# Tuning a minibinder against an XRE family transcriptional regulator

The target was an XRE family transcriptional regulator from Cupriavidus necator, possibly a single domain of the full protein.

Target sequence: MFCFEYGTSNVYAQLGFADAEEIPLKANIVKDITHRIQVSGLRLSEAATLLETSQSDLLLALCGKFQSFRAAELHNWLDRLSIFLR

Starting binder, a 94-residue minibinder: SINFPKIKEKLVNDLVDVDKVLLKFIKEALKELKKKNPKEYKKHRDELLDLAGSMIYYALFIKDKIEKGEDYKEDQKKLIEDFEEFEKLIKKLQ

Backbone model:
């Protein structure tokens, strides 16, 4: 729909790239993570172990406080859940 | 400028396309703050983005639950709480 982006690094974060573009990206990923944890029946402690993260960090993310997490980390959480639930 | 009461009324009463309505509102509010007061925007950026992300997150759950005929009242409550905090912060910084 729109022009292709030319970008290869985190340079855009340093140049004040549009913050609002990242909001729906991370929100969609974490929504999927939350859904998969809910359908799995995993307790928070079990989910944190599976994702190799702390319960406090996972709880923050599941409660909507996830913008400080890197998208790559959130994608890795989603990948681990997808493998587990197969 | 931004009509906060109109958006809040929609979040309470009319959740059709709530994620799209809310994202448009968030973009307008952040753009306006960044233009009017860039130093305060930079100082509070992380808090603003956390609230915005949380709002969209709950809006996405509401959208799915409406499609499935499921109860979205708890998600709506969280969304409205985040919206009120976002409004309070935006007004403080302008």
């Amino acid at each position: 729909m729109f022009c292709f982006e030319y970008g290869t690094s985190n340079v855009y974060a340093q140049l004040g790239f549009a913050d609002a573009e990242e909001i729906p990206l991370k929100a969609n990923i974490v929504k999927d993570i939350t859904h998969r944890i809910q359908v799995s029946g995993l307790r928070l402690s079990e989910a944190a172990t599976l994702l190799e993260t702390s319960q406090s960090d996972l709880l923050l993310a599941l409660c909507g406080k996830f913008q400080s997490f890197r998208a790559a980390e959130l994608h890795n959480w989603l990948d681990r859940l997808s493998i587990f639930l197969r | 400028s931004i009509n906060f009461p109109k958006i809040k009324e929609k979040l309470v009463n009319d959740l059709v396309d709530v994620d799209k309505v809310l994202l448009k509102f968030i973009k307008e509010a952040l753009k306006e703050l960044k233009k009017k007061n860039p130093k305060e925007y930079k100082k509070h950026r992380d808090e603003l983005l956390d609230l915005a992300g949380s709002m969209i997150y709950y809006a996405l759950f509401i959208k799915d639950k409406i499609e499935k005929g499921e109860d979205y009242k708890e998600d709506q409550k969280k969304l409205i709480e985040d919206f009120e905090e976002f409004e309070k912060l935006i007004k403080k910084l302008q």

The site on the target comprised a helical stretch from Asp19 to His35, a second helical segment bearing Leu62 and Cys63, and the adjoining loop from Gly64 to Gln67. The binder faced it mainly with helix 3, supported by helix 2.

All structures and outcomes described here came from computation rather than measurement. Each trial modified the best design so far, called the reference, and was judged against it.

## 1. Position 46

With serine in place of Asp46, predicted binding improved over the starting design. Neither side chain at this helix 3 position made a lasting contact with the target. Removing a negative charge may have helped indirectly, but the contacts did not explain the gain. The variant became the reference.

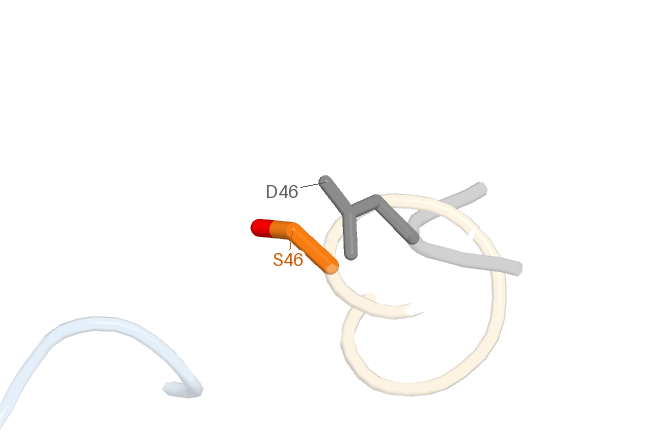
Serine in place of binder Asp46, with no target residue near enough to draw; close-ups show the old side chain in gray, the new one in orange and target residues in blue. Only one of the repeated predictions is pictured each time, with dashes for its possible hydrogen bonds; the text goes by what most predictions agree on, which may be fewer bonds.

## 2. Position 50

Glutamine in place of Asp50 gave a large loss of predicted affinity. From helix 3, the aspartate had hydrogen-bonded to the backbone of target Gln67, whereas the longer, neutral glutamine only grazed that residue. Binder Tyr41 also lost its hydrogen bond to target Asp19, and binder Leu49 and Tyr57 lost side-chain packing with target Gln67 and Leu62, respectively. The cost may have reflected this wider loosening more than any single bond. The reference stood.

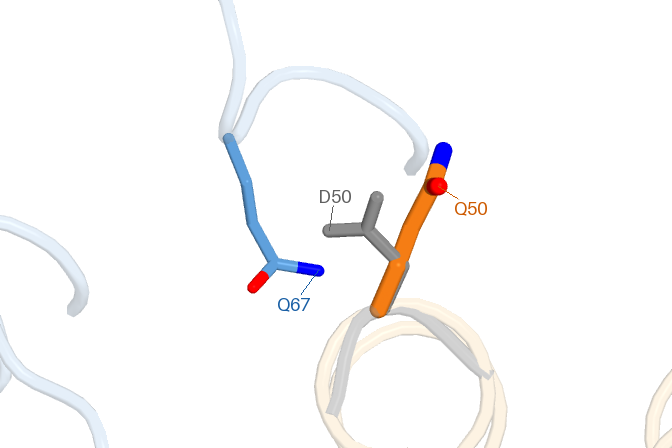
Glutamine in place of binder Asp50 beside target Gln67, with the old binder laid onto the new pose.

## 3. Position 60

Once glutamine stood in place of Leu60, the modelled complex was far less stable. The leucine, on helix 3, had rested against target Ala27, Asn28 and Lys31; glutamine reached only Lys31. A branched hydrocarbon probably suited the alanine methyl group and the nonpolar stem of the lysine better than an amide, which is costly to take out of water. Leu60 was kept.

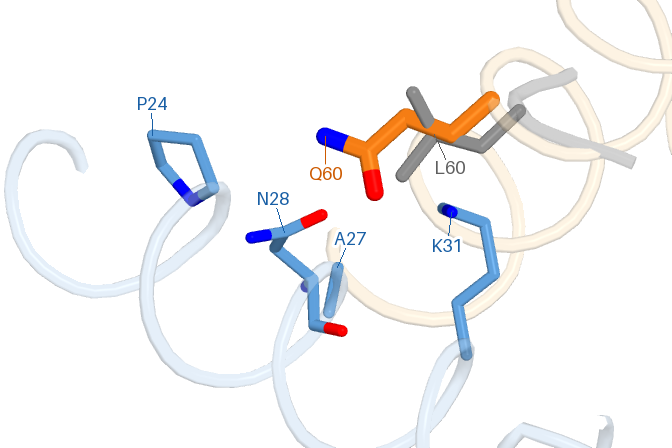
Glutamine in place of binder Leu60, with target Pro24, Ala27, Asn28 and Lys31.

## 4. Positions 30, 52 and 60

The binder received tyrosine in place of Leu30, leucine in place of Ala52 and asparagine in place of Leu60. The predicted result was a decline in binding.

Asn60 hydrogen-bonded to target Asn28 and still met Lys31, but gave up Ala27. On helix 2, Tyr30 reached target Tyr12 and Phe17, where leucine had only brushed Ile23. On helix 3, Leu52 made less contact with target Ile23 than alanine had. The pose shifted, and binder Leu23 and Lys27 parted from target Pro24 and Ala20. The polar residue at 60 was a plausible cause, though not an isolated one. None of the substitutions was kept.

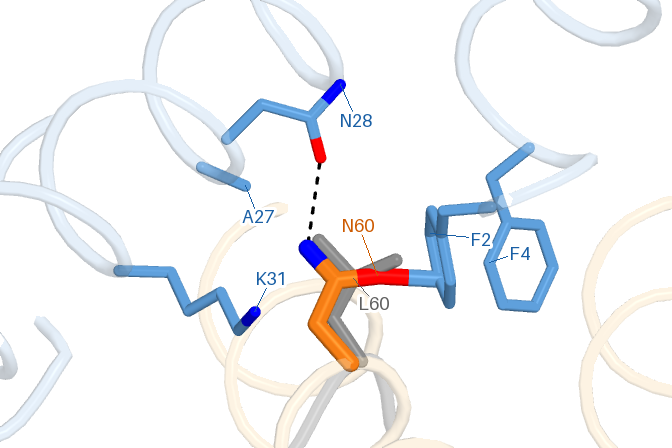
Asparagine in place of binder Leu60 near target Ala27, Asn28 and Lys31, with the old binder laid onto the new pose.

## 5. Positions 23, 42 and 58

With phenylalanine in place of Leu23, tyrosine in place of Lys42 and tryptophan in place of Tyr58, computed binding strength seemed lower than for the reference. On helix 2, Phe23 added target Ala20 to the leucine's contact with Pro24. On helix 3, Trp58 lost the tyrosine's hydrogen bond to the backbone of target Cys63, while position 42 stayed out of contact. The lost bond may have outweighed the added packing, but the effects could not be separated. The set was dropped.

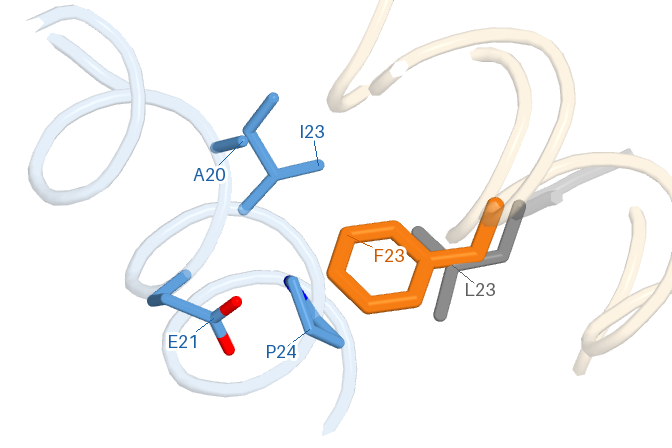
Phenylalanine in place of binder Leu23, with target Ala20, Glu21, Ile23 and Pro24.

## 6. Position 57

Tryptophan in place of Tyr57 was predicted to leave the binder less able to bind the target. The tyrosine, on helix 3, had lain among target Val30, Lys31, Leu62, Gly64 and Phe66, hydrogen-bonding to Thr34 and the Leu62 backbone. Tryptophan kept the backbone bond and reached target Phe2, Ala27 and Cys63, but lost the bond to Thr34.

The pose shifted, bringing binder Asp19 and Lys20 against target Tyr6 and pulling binder Leu23, Lys27 and Tyr41 from their partners. The double ring was probably too bulky to fit without moving the binder. The reference was unchanged.

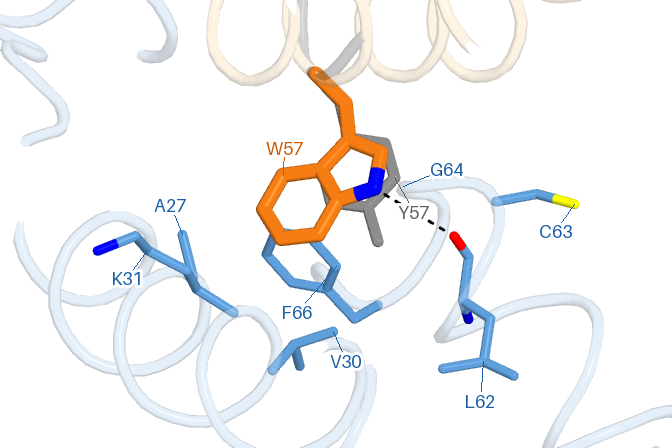
Tryptophan in place of binder Tyr57 among target Val30, Lys31, Leu62 and Phe66, with the old binder laid onto the new pose.

## 7. Position 45

With leucine in place of Arg45, modelled binding deteriorated relative to the reference. The arginine, on helix 3, had formed salt bridges with target Asp19 and Glu22. Leucine touched target Phe17 instead, and binder Tyr41 lost its bond to target Asp19. A positive charge apparently served this acidic patch better than a hydrocarbon, and Arg45 stayed.

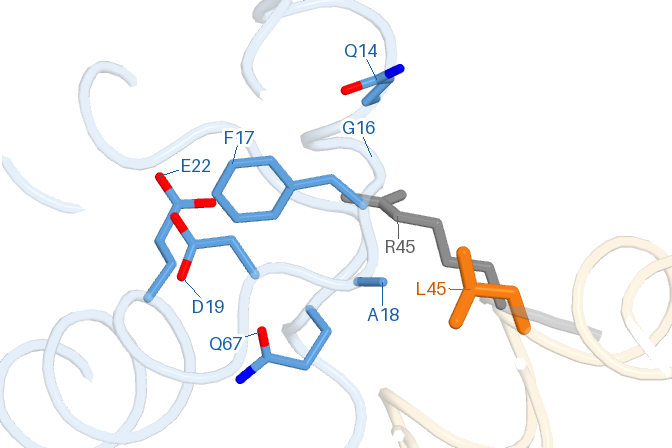
Leucine in place of binder Arg45, with target Phe17, Asp19 and Glu22.

## 8. Positions 42, 62 and 94

Glutamate in place of Lys42, valine in place of Ile62 and asparagine in place of Gln94 gave roughly equal predicted affinity. None of these binder positions, two on helix 3 and one at the chain's end, engaged the target before or after, which probably explained the tolerance. Binder Asp64 settled against target Lys31 without evident benefit. The substitutions were not carried forward.

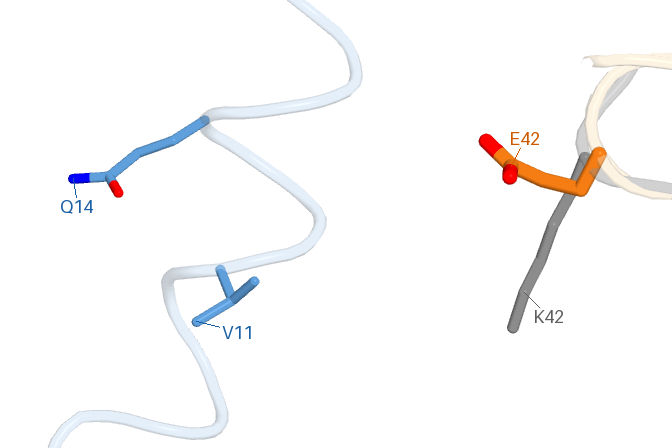
Glutamate in place of binder Lys42, with target Val11 and Gln14.

## 9. Positions 41, 49 and 50

Following the introduction of phenylalanine in place of Tyr41, methionine in place of Leu49 and glutamine in place of Asp50, all on helix 3, the modelled complex was about equally stable. Lacking a hydroxyl, Phe41 could not hydrogen-bond to target Asp19. Met49 kept target Asp19 and Ile23 while trading Gln67 for Glu22. Gln50 leaned on target Lys65 instead of bonding to the Gln67 backbone.

The same glutamine had been very costly alone, so its effect evidently depended on its neighbours; the flexible methionine may have compensated. The reference remained.

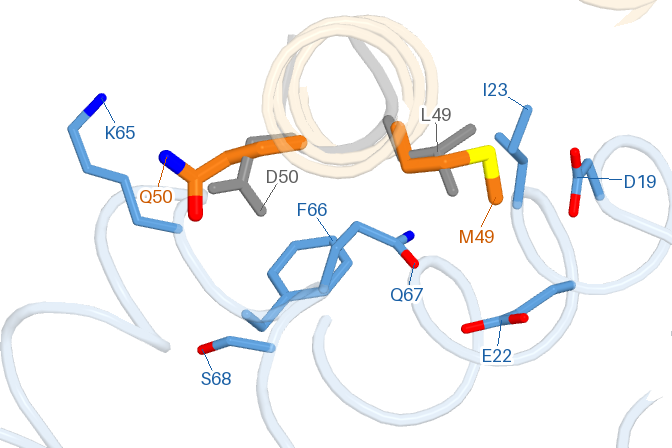
Methionine in place of binder Leu49 and glutamine in place of Asp50, with target Asp19, Glu22, Ile23, Lys65 and Gln67.

## 10. Positions 27, 52 and 60

The binder was given proline in place of Lys27, isoleucine in place of Ala52 and tyrosine in place of Leu60. The computed outcome for binding was a decline. Tyr60 kept the leucine's partners and added target Pro24, and Ile52 still met target Ile23. Pro27, however, lost the lysine's contact with target Ala20, and the hydrogen bonds from binder Tyr41 and Asp50 disappeared. Proline lacks the backbone NH that a helix relies on and may have distorted helix 2, although the larger side chains could also have contributed. All three were discarded.

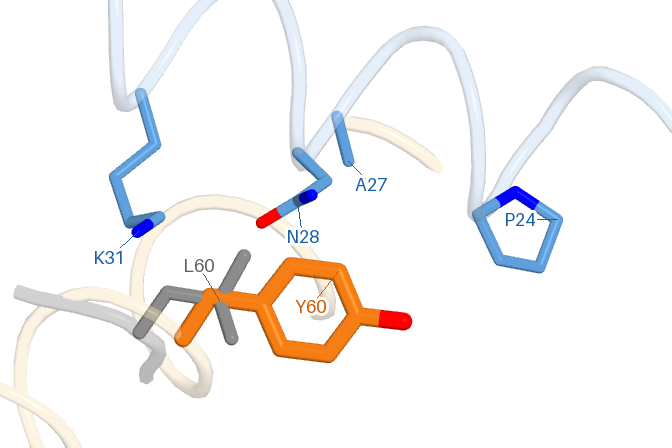
Tyrosine in place of binder Leu60, with target Pro24, Ala27, Asn28 and Lys31.

## 11. Position 60

With lysine in place of Leu60, predicted binding strength appeared far lower than for the reference. The leucine's contacts with target Ala27, Asn28 and Lys31 vanished, the lysine found no steady partner, and the binder adopted a different pose. A positive charge was probably unwelcome in a snug, largely nonpolar spot beside target Lys31. Leucine was retained.

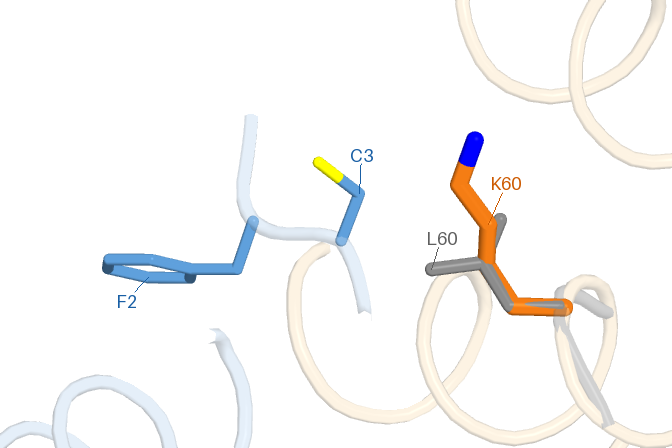
Lysine in place of binder Leu60, with target Phe2 and Cys3 and the old binder laid onto the new pose.

## 12. Position 64

Glutamate in place of Asp64 was expected to leave the binder about as able to bind the target as before. From helix 3, both acids formed a salt bridge with target Lys31, and the longer glutamate also lay against it. Charge seemed to matter more than reach here. The reference kept its aspartate.

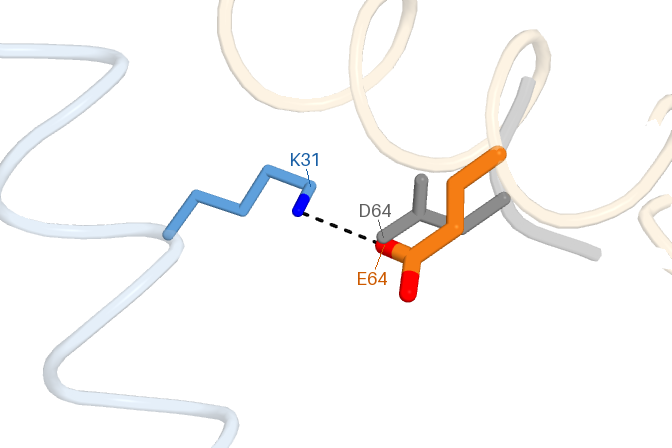
Glutamate in place of binder Asp64, with target Lys31.

## 13. Positions 23, 45 and 64

With phenylalanine in place of Leu23, histidine in place of Arg45 and asparagine in place of Asp64, predicted binding deteriorated sharply. His45 lost the salt bridges to target Asp19 and Glu22, and Asn64 lost the one to target Lys31, only skimming Thr34 and Gln38. The binder took a different pose, in which Phe23 met target Phe2 instead of Pro24. Removing charge pairs at both ends of the site plausibly unmoored it, though no single substitution could be blamed. The variant was set aside.

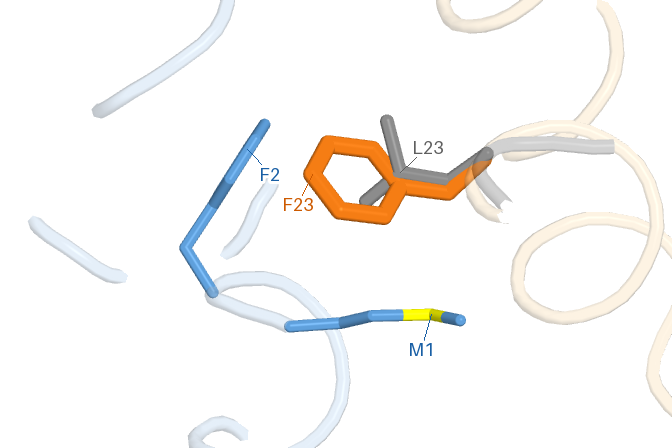
Phenylalanine in place of binder Leu23, with target Met1 and Phe2 and the old binder laid onto the new pose.

## 14. Positions 13, 23 and 82

Lysine in place of Asn13, tryptophan in place of Leu23 and lysine in place of Asp82 brought a gain in predicted affinity. Where leucine had met only target Pro24, Trp23 spread across Ala20, Glu21, Ile23 and Pro24 and hydrogen-bonded to Glu21. Positions 13 and 82, on helices 1 and 4, remained clear of the target.

Elsewhere, binder Ser54 gained a bond to the backbone of target Gly64 and binder Ile56 reached target Pro24, while binder Lys27, Tyr41 and Leu49 lost contacts with target Ala20 or Asp19. Tryptophan, with a broad ring and an NH donor that phenylalanine lacks, was the likeliest contributor, but it was never tested alone. All three substitutions entered the reference.

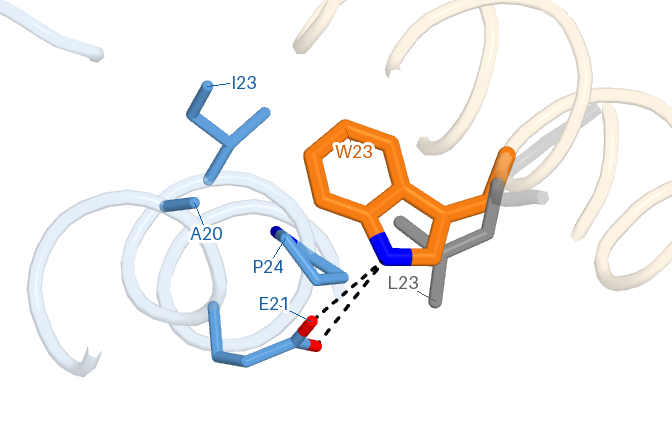
Tryptophan in place of binder Leu23, with target Ala20, Glu21, Ile23 and Pro24.

## 15. Positions 50, 58 and 61

After helix 3 received tyrosine in place of Asp50, leucine in place of Tyr58 and methionine in place of Phe61, the modelled complex was much less stable. Tyr50 lay against target Gly64 and Lys65 but lost the bond to the Gln67 backbone. Leu58 lost the bond to the target Cys63 backbone, and Met61 kept target Lys31 but not Thr34. The pose shifted, and binder Ser54 and Tyr57 lost their bonds to the target backbone too. Releasing so much of the loop region at once may have caused the drop. The reference stood.

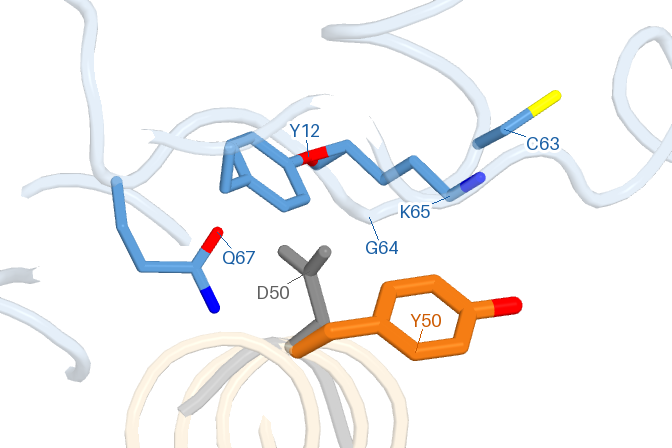
Tyrosine in place of binder Asp50 near target Gly64, Lys65 and Gln67, with the old binder laid onto the new pose.

## 16. Positions 2, 54 and 57

The binder took valine in place of Ile2, alanine in place of Ser54 and leucine in place of Tyr57. The predicted outcome was an improvement in binding.

Position 2, in a loop, stayed away from the target. On helix 3, Ala54 gave up the serine's bond to target Gly64, and Leu57 kept only target Val30 and Lys31, losing the tyrosine's hydrogen bonds. Binder Asp50 and Tyr58 also lost their bonds to the target backbone, while binder Ile56 moved from target Pro24 to Ile23. The contacts alone did not explain the gain. Smaller, helix-favoring residues may have seated helix 3 more comfortably, consistent with the setback from tryptophan at 57. The three were adopted together.

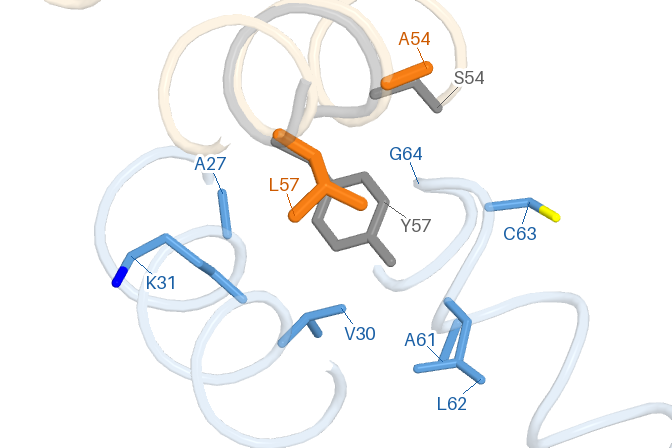
Leucine in place of binder Tyr57 and alanine in place of Ser54, with target Val30, Lys31, Leu62, Cys63 and Gly64.

## What the target favors

The best design came from trial 16 and carried Val2, Lys13, Trp23, Ser46, Ala54, Leu57 and Lys82. Its predicted binding was far better than that of the start, and its interface was modelled with confidence.

Final sequence: SVNFPKIKEKLVKDLVDVDKVLWKFIKEALKELKKKNPKEYKKHRSELLDLAGAMILYALFIKDKIEKGEDYKEDQKKLIEKFEEFEKLIKKLQ

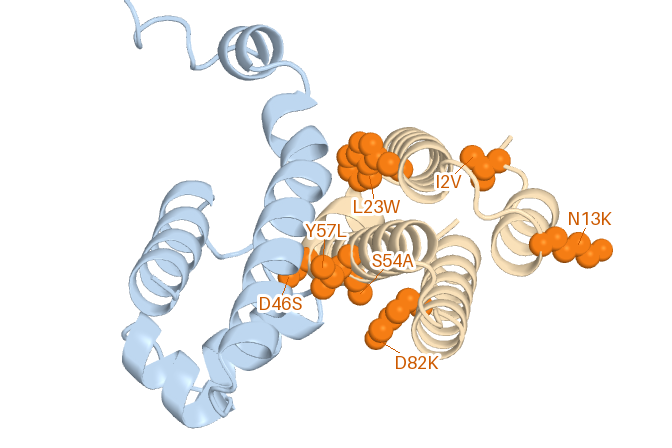
The whole final complex, with the target in pale blue, the binder in pale orange and side chains that differ from the start as orange spheres.

The predictions favored a nonpolar face laid along the target helix, with binder Leu49 and Ile56 at target Ile23, Leu57 at Val30 and Lys31, and Phe61 at Lys31 and Thr34. Leucine at 60, covering target Ala27, Asn28 and Lys31, had the clearest support. Tryptophan at 23 over target Ala20 to Pro24, alanine at 54 and leucine at 57 were favored as parts of combinations.

Around that face, the predictions favored complementary charge: either acid at binder position 64 for target Lys31, and Lys27, which finally paired with target Glu21. Arg45 and Asp50 were worth keeping when changed singly, although the final interface no longer showed Arg45's salt bridges and Asp50 rested against target Lys65.

They disfavored polar or charged residues at 60, tryptophan at 57 and removing the charges at 45 and 64 together, and they cast suspicion on proline in helix 2. Hydrogen bonds to the target loop were not essential, and extra contacts offered no predicted benefit when they came with a displaced binder.